Researcher: The target is a bacterial arsenate reductase: MDYKAVHIVEETPSQEVILNWLETSGFELKQFFNTSGIKYRELGLKDKVGSLSNQEAAELLASDGMLLKRPILVENGTVKQIGYRKPYEELGLK

The starting binder is this nanobody: DVQLVESGGGLVQPGGSLRLSCAASESKVSDYLMAWYRQGPGEQRELVAVILSSGILIYADSVKGRFTISRDNAKNMVYLLMSNLRPEDTAVYYCNRNASIPWGQGTQVTVSS

Backbone model:
């Protein structure tokens, strides 16, 4: 039985890890933000997020654990899913 | 070993102004996200103002238009200029680098008539 390295990220990773996700995973920058969260609203980020670079977003996401949308499903260092959108079985994961 | 020292707090009347300072050692403030936080009595610490390493400024809605974060790279300082102060701004104010280093003592701001 073949086995892939897959894990769920529920704690805020380093800025460097988040930057790599933003650059390599094909998701839009906004998808990484917890847009329904209190911190997102309190900082008025709806008006800012569209103008952030990947580096700027990674800095901000790493700075406050309530800003990052969770959980994040990572397979072999690449983000597969952000939030609970699809059951993991539909993604072909064990 | 990075240390941040907050200063400039005090007692002010509503509507008044105050400038807080954050002195950094061992690293350049321009290389990091720098932020001001505050904690009122019995409350959790909340993010108030952010300056990204790129220079982009982000403010909590509760202080937008009244507070200004800035930095002086030559002096390695971060500032928070607070104007039109209100009693609800009463708190201990802290600066931090990406919330990633031990918190300093903070500086008390008290807004009372």
């Amino acid at each position: 039985m073949d086995y892939k390295a897959v894990h769920i990220v529920e704690e805020t990773p380093s800025q460097e890890v988040i930057l790599n996700w933003l650059e390599t995973s094909g998701f839009e920058l906004k998808q990484f933000f917890n847009t329904s969260g209190i911190k997102y609203r309190e900082l008025g980020l709806k008006d800012k997020v569209g103008s952030l670079s990947n580096q700027e977003a990674a800095e901000l996401l790493a700075s406050d654990g309530m800003l990052l949308k969770r959980p994040i499903l990572v397979e072999n260092g690449t983000v597969k899913q952000i939030g609970y959108r699809k059951p993991y079985e539909e993604l072909g994961l064990k | 070993d990075v240390q941040l020292v907050e200063s400039g707090g005090g007692l002010v009347q509503p509507g008044g102004s105050l400038r807080l300072s954050c002195a950094a050692s061992e690293s350049k403030v321009s290389d990091y996200l720098m932020a001001w936080y505050r904690q009122g009595p019995g409350e959790q610490r909340e993010l108030v103002a952010v300056i990204l390493s790129s220079g982009i400024l982000i403010y909590a809605d509760s202080v937008k238009g009244r507070f200004t974060i800035s930095r002086d790279n030559a002096k390695n300082m971060v500032y928070l200029l607070m104007s039109n102060l209100r009693p609800e701004d009463t708190a201990v104010y802290y600066c931090n680098r990406n919330a990633s280093i031990p918190w300093g003592q903070g500086t008390q701001v008290t807004v009372s008539s």

How does it sit on the target?

Modeller: All structures and binding effects here are computed predictions, not measurements. Numbering runs sequentially along each chain, without an antibody scheme.

The nanobody covers a largely helical patch of glutamates and leucines. In CDR2, S53 hydrogen-bonds to target E59 and S54 to target E56. Binder L52 also leans on that E56, while I58 meets target L43, L45 and L60. CDR1's L33 lies against target E59, L60 and S63. The framework reaches target E42 and L43, and CDR3 touches target S63.

Researcher: Besides those L33 contacts, binder L57 has a backbone hydrogen bond to target K48. Does L33M/L57I bring stronger binding than the starting design?

Modeller: Yes, stronger binding is predicted, and this mutant becomes the template for further mutations. M33 keeps target E59 and S63 but leaves L60, which binder L52 picks up. I57 only grazes target K48. Packing may be better distributed, but this pair alone cannot show which mutation helps.

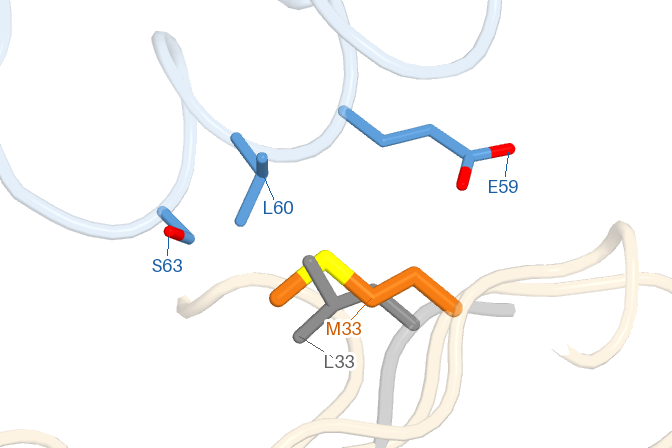
L33M beside target E59, L60 and S63, with the old side chain gray, the new one orange and target residues blue. Dashes in these pictures mark polar contacts in a single prediction; only those that persist from model to model count as bonds in the text.

Researcher: M33 now rests on target E59 and S63. Say whether reverting it, M33L, raises binding.

Modeller: It doesn't; it lowers predicted binding, so M33 stays. Leucine regains target L60, while binder L52 loses it. Methionine appears to suit this position better, even though leucine reaches more of the target.

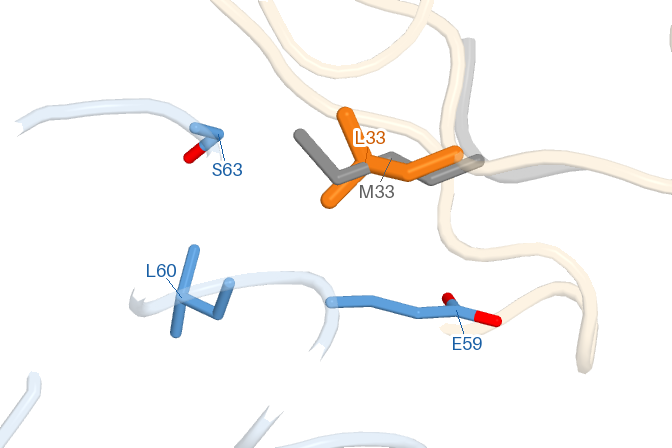
M33L with target E59, L60 and S63.

Researcher: Binder L52 lies against target E56 and L60, and Y59 skims target E42 and L43. Consider L52G/Y59W. Does it raise, lower or preserve binding?

Modeller: It lowers it in the model, and the template stands. G52 hardly reaches target E56, and W59 only brushes target E42, L43 and K48. Removing the leucine's packing is a plausible cause, though the tryptophan could contribute.

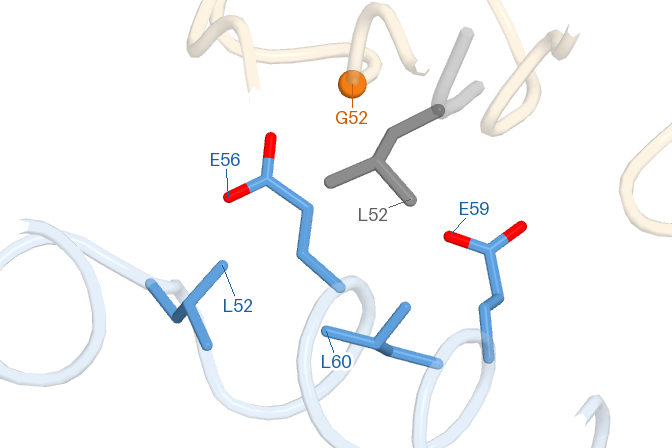
Binder L52G with target L52, E56, E59 and L60.

Researcher: M33 contacts target E59 and S63, while I56 scarcely meets target E56. Tell me whether M33I/I56K gains or loses affinity.

Modeller: It gains predicted affinity and becomes the template. I33 sits against target E59, L60 and S63, adding a backbone hydrogen bond to E59. K56 forms a salt bridge with target E56 and hydrogen-bonds to the backbone of target S51. A positive side chain seems suited to this acidic patch, but either mutation could supply the gain.

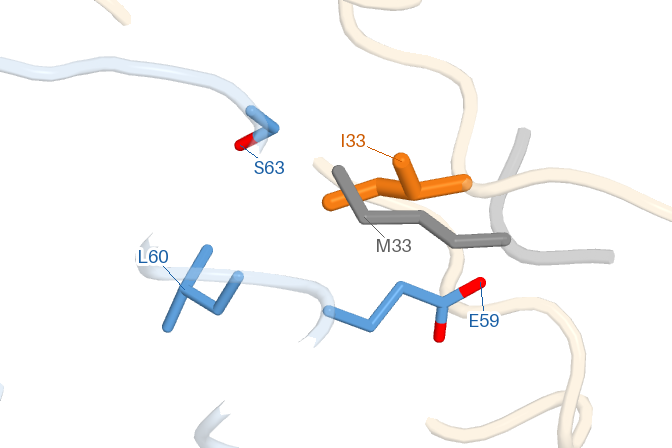
M33I with target E59, L60 and S63.

Researcher: Binder L52 now leans only on target E56. Is L52F something I'd regret ordering?

Modeller: No, it improves predicted binding and is carried forward. F52 spans target L52, E56 and L60, so the larger ring probably covers nonpolar surface that leucine misses. Binder K56 settles against target L52 and gives up its salt bridge and hydrogen bond.

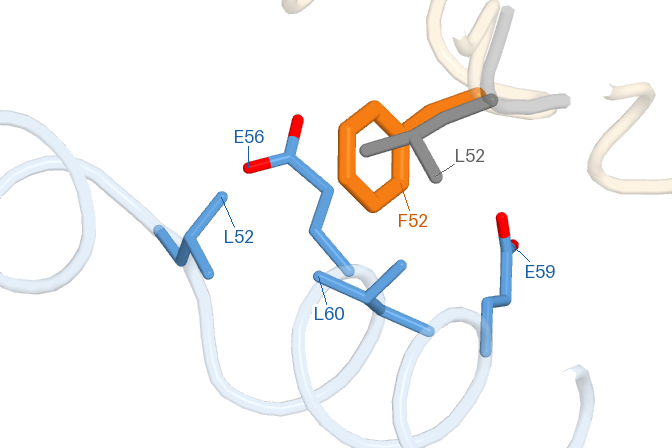
Binder L52F with target L52, E56, E59 and L60.

Researcher: V50 grazes target L60, and Y59 now bonds through its backbone to target K48. Can V50L/Y59I be regarded as beneficial?

Modeller: No, it is predicted to be highly detrimental and is dropped. Both positions keep much the same contacts, but binder Y37 and R45 lose hydrogen bonds to target D64 and K39, respectively. One of the new side chains may shift how the framework sits.

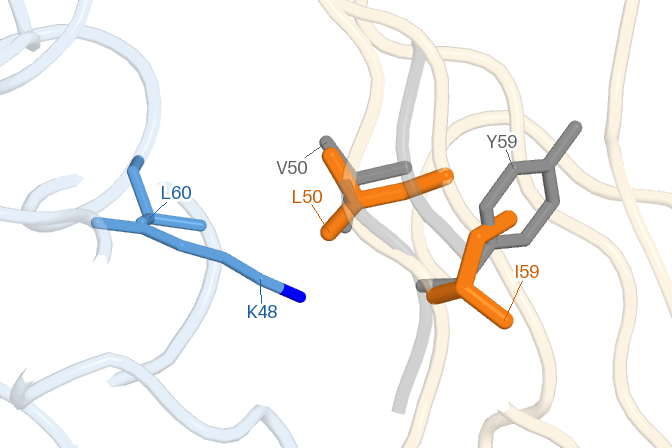
V50L and Y59I with target K48 and L60.

Researcher: S54 hydrogen-bonds to target E56 and nestles against it, while I58 contacts target L43 and K48. Does S54Q/I58F bind more strongly than the template?

Modeller: No, modelled binding weakens sharply. Q54 has no stable contact, and F58 leaves target L43 to lie against L45, K48 and L52. The lost serine bond, the bulkier ring or both could be responsible.

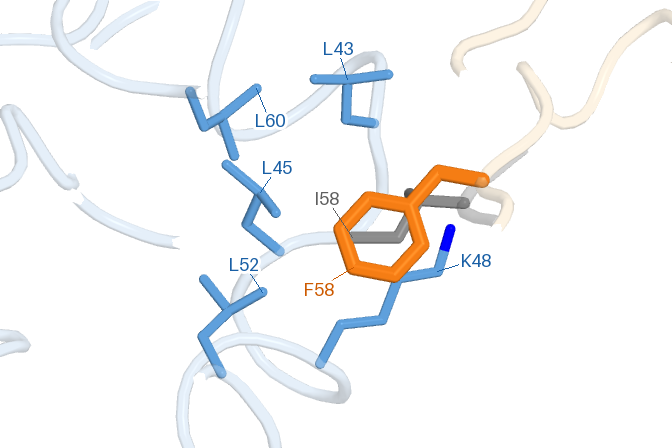
I58F with target L43, L45, K48, L52 and L60.

Researcher: F52 and K56 both touch target L52 and E56, and F52 also reaches target L60. Say whether F52Y/K56N raises binding.

Modeller: It doesn't; predicted binding falls a long way. The model finds no reliable placement for this mutant, so there are no contacts to interpret. Adding a hydroxyl near leucines or removing the long, charged lysine might each be costly.

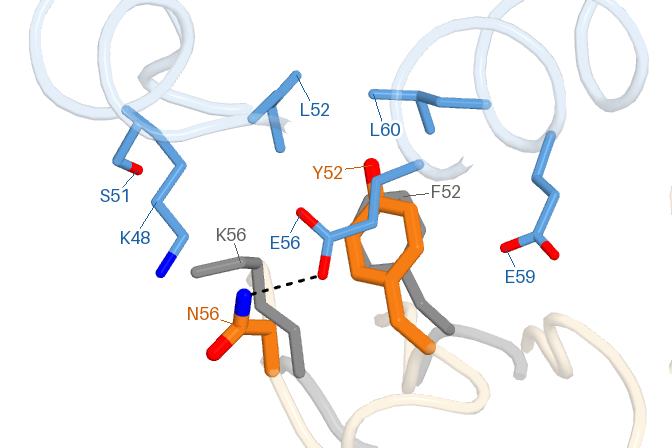
F52Y and K56N with target K48, S51, L52, E56, E59 and L60.

Researcher: Consider K56I alone, restoring isoleucine where lysine meets target L52 and E56. Does it raise, lower or preserve binding?

Modeller: It lowers predicted binding greatly, again leaving the placement uncertain. This isolates K56 as important in the template, perhaps for its reach and its charge beside an acidic surface.

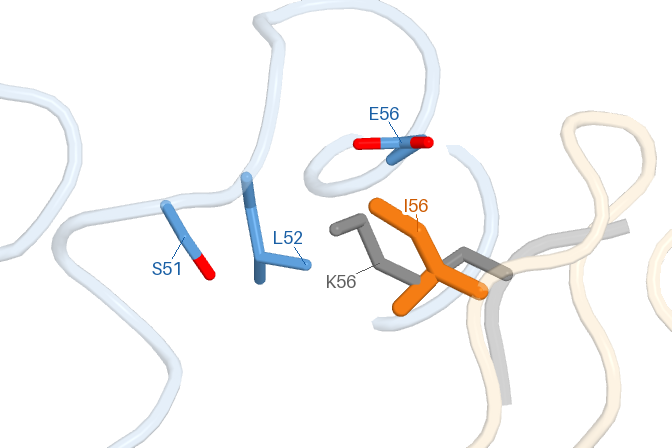
K56I with target S51, L52 and E56.

Researcher: Y59 holds target K48 through its backbone. Tell me whether Y59S gains or loses affinity.

Modeller: Neither; computed affinity is about the same, and the template keeps Y59. S59 makes the same backbone bond, which suggests the ring is dispensable.

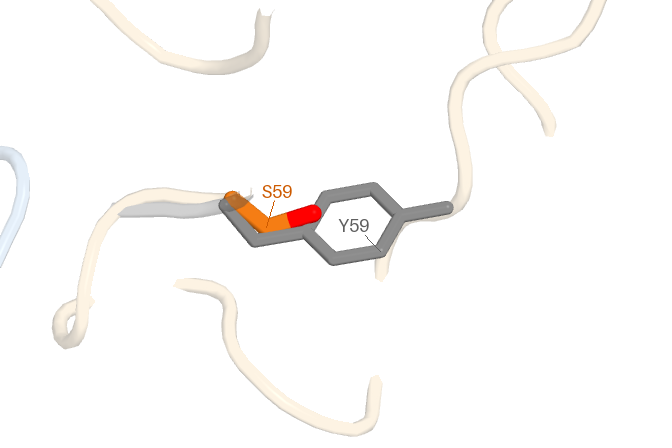
Close-up of binder mutation Y59S.

Researcher: R97 in CDR3 only brushes target S63. Would I regret ordering R97A?

Modeller: Probably; predicted binding gets worse. A97 is similarly marginal, while nearby binder A99 trades target D64 for T12. The direct contacts don't explain the loss. Arginine may support the loop's shape or complement the patch's negative charge.

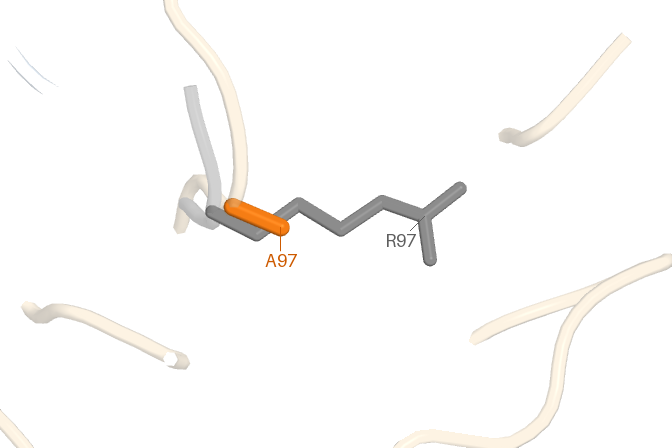
Close-up of binder mutation R97A.

Researcher: K56 lies along target L52 and E56. Can K56R be regarded as beneficial for engaging the target?

Modeller: No, it is detrimental in the model. R56 gains a salt bridge to target E56 and hydrogen bonds to target S51, but F52 loses its packing with target L52, and S54 with target E56. Positive charge alone seems insufficient, and the broader arginine tip may disturb its neighbours.

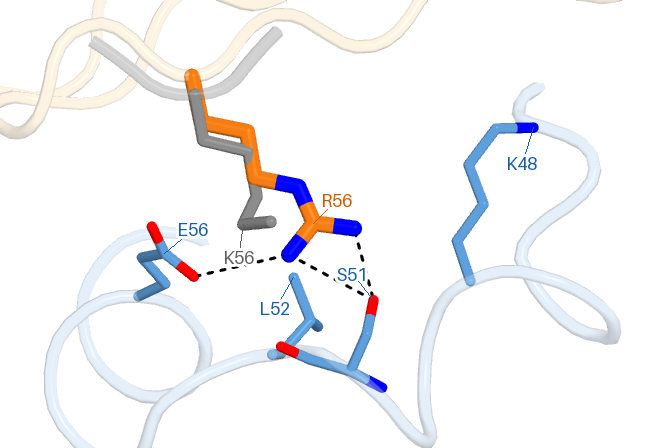
K56R with target K48, S51, L52 and E56.

Researcher: S54 bonds to target E56, and R97 skims target S63. Does S54H/R97S bring stronger binding than the template?

Modeller: No, much weaker binding is predicted. H54 has no lasting contact, S97 stays peripheral, and binder D61 loses its backbone bond to target E42. Histidine probably fits poorly where serine sits, although losing the arginine may also hurt.

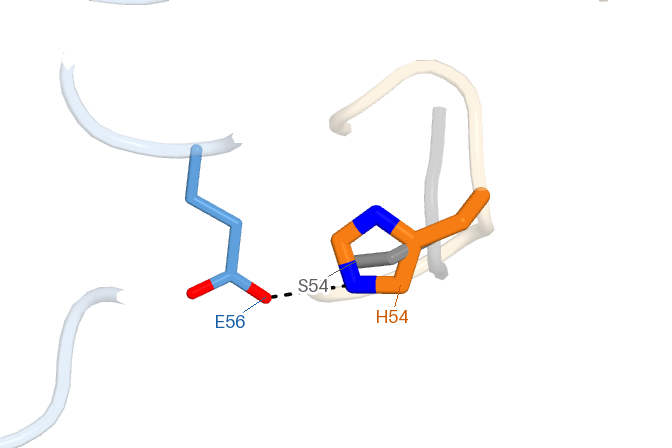
S54H with target E56.

Researcher: S53 hydrogen-bonds to target E59 through both backbone and side chain, and Y59's backbone bonds to target K48. Say whether S53G/Y59L raises binding.

Modeller: It doesn't; it lowers modelled binding severely. G53 loses its hold on target E59, binder L59 merely grazes target E42 and L43, and I33 slips off target L60 and S63. The serine may anchor the loop, but its effect isn't separated from that of Y59L.

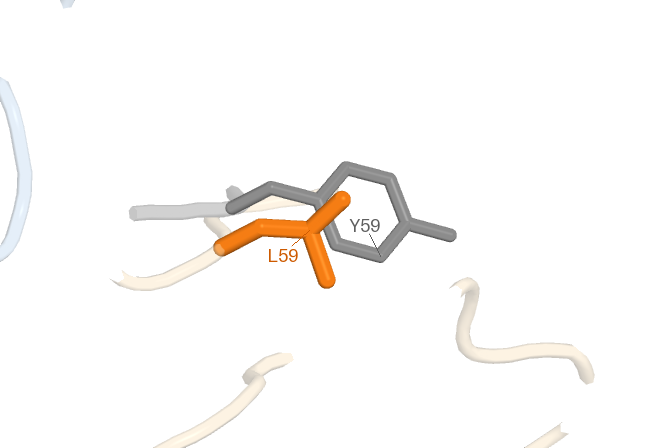
Close-up of binder mutation Y59L.

Researcher: Consider Y59I by itself, at that backbone contact with target K48. Does it raise, lower or preserve binding?

Modeller: It roughly preserves predicted binding, and the template is unchanged. The backbone bond survives. This points to V50L, alone or in combination, as the problem in V50L/Y59I, possibly because position 50 has little spare room.

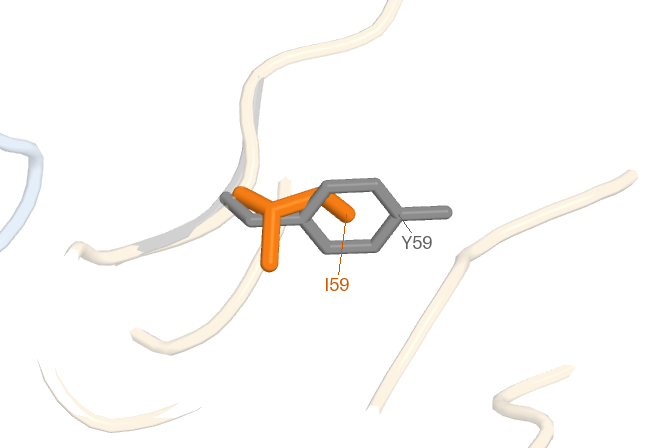
Close-up of binder mutation Y59I.

Researcher: I33 rests on target E59, L60 and S63. Tell me whether I33M gains or loses affinity.

Modeller: It loses predicted affinity. M33 keeps target E59 and L60 but misses S63, and binder Y37 loses its bond to target D64. Leucine reaches the same target residues as isoleucine yet trails methionine in the earlier template, so isoleucine's advantage may lie in its shape, branched close to the backbone.

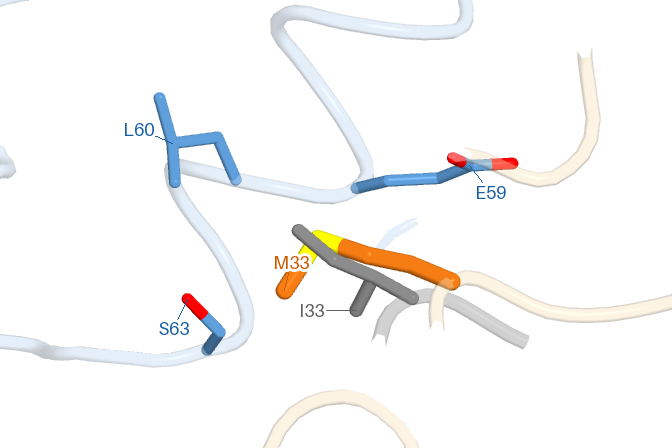
I33M with target E59, L60 and S63.

Researcher: S54 sits snugly against target E56 and hydrogen-bonds to it. Is S54N an order I'd regret?

Modeller: Probably; expected binding gets far worse. N54 still hydrogen-bonds to target E56 but loses the close packing, and both F52 and K56 come off target L52. Together with the glutamine and histidine mutants, this suggests that small size matters here as well as polarity.

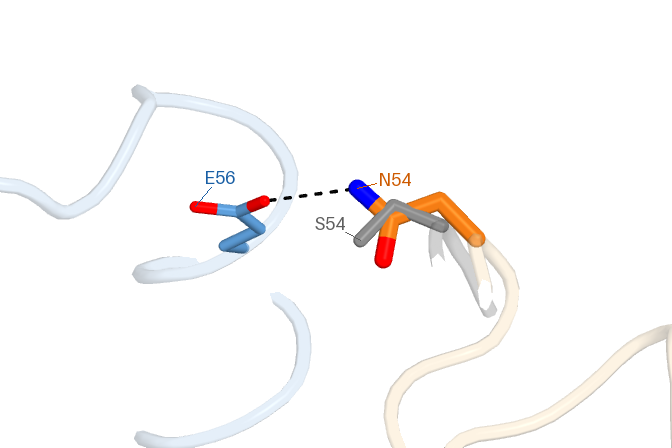
S54N with target E56.

Researcher: Y59's contact is its backbone bond to target K48. Can Y59V be regarded as beneficial?

Modeller: No, it is predicted to make little difference, so Y59 stays. Valine keeps the bond, as serine and isoleucine do, consistent with a position that works mainly through its backbone.

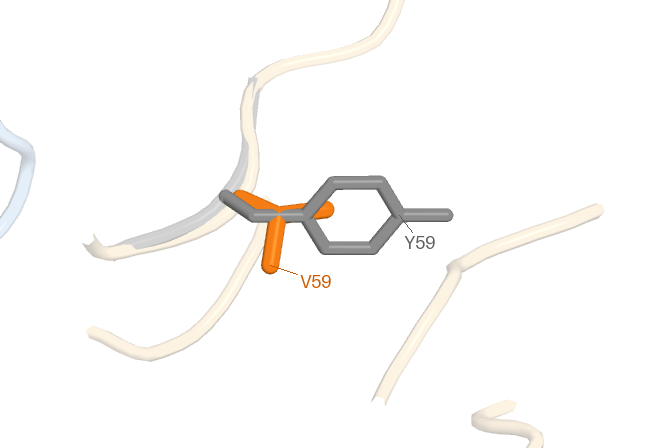
Close-up of binder mutation Y59V.

Researcher: Which design comes out best overall?

Modeller: The one carrying L33I/L52F/I56K/L57I. Its predicted binding is far better than the starting design's, and its interface is modelled with confidence.

Its sequence is: DVQLVESGGGLVQPGGSLRLSCAASESKVSDYIMAWYRQGPGEQRELVAVIFSSGKIIYADSVKGRFTISRDNAKNMVYLLMSNLRPEDTAVYYCNRNASIPWGQGTQVTVSS

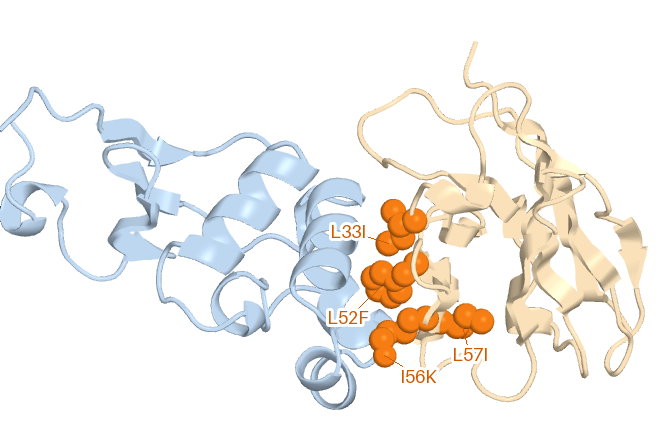
The final complex, with the target pale blue, the binder pale orange and side chains that differ from the start as orange spheres.

Researcher: What does this target want from a binder?

Modeller: The predictions favor a CDR2 that covers the target's leucines and offers small hydrogen-bond donors to its glutamates. That means phenylalanine at 52, over target L52, E56 and L60, and serine at 54 against target E56. Serine at 53, bonded to target E59, probably matters too, though the evidence comes from a double mutant. At 56 they favor lysine over arginine, and strongly over isoleucine. In CDR1 they favor isoleucine at 33, against target E59, L60 and S63.

Around that core, binder L47, I58 and A60 cover target L43, Y37 bonds to target D64, and D61 pairs with target K48. Binder R97 is worth keeping despite its slight contact. Position 59 accepts tyrosine, serine, isoleucine or valine with its backbone bond intact, while L57I is carried along without separate evidence of benefit.

The predictions argue against enlarging S54 and, less directly, against glycine at 52 or 53, extra bulk at 50 or 58, and the F52Y/K56N pair. They also disfavor trading close packing for an added salt bridge, since several mutants gain one to target E56 and still fare worse.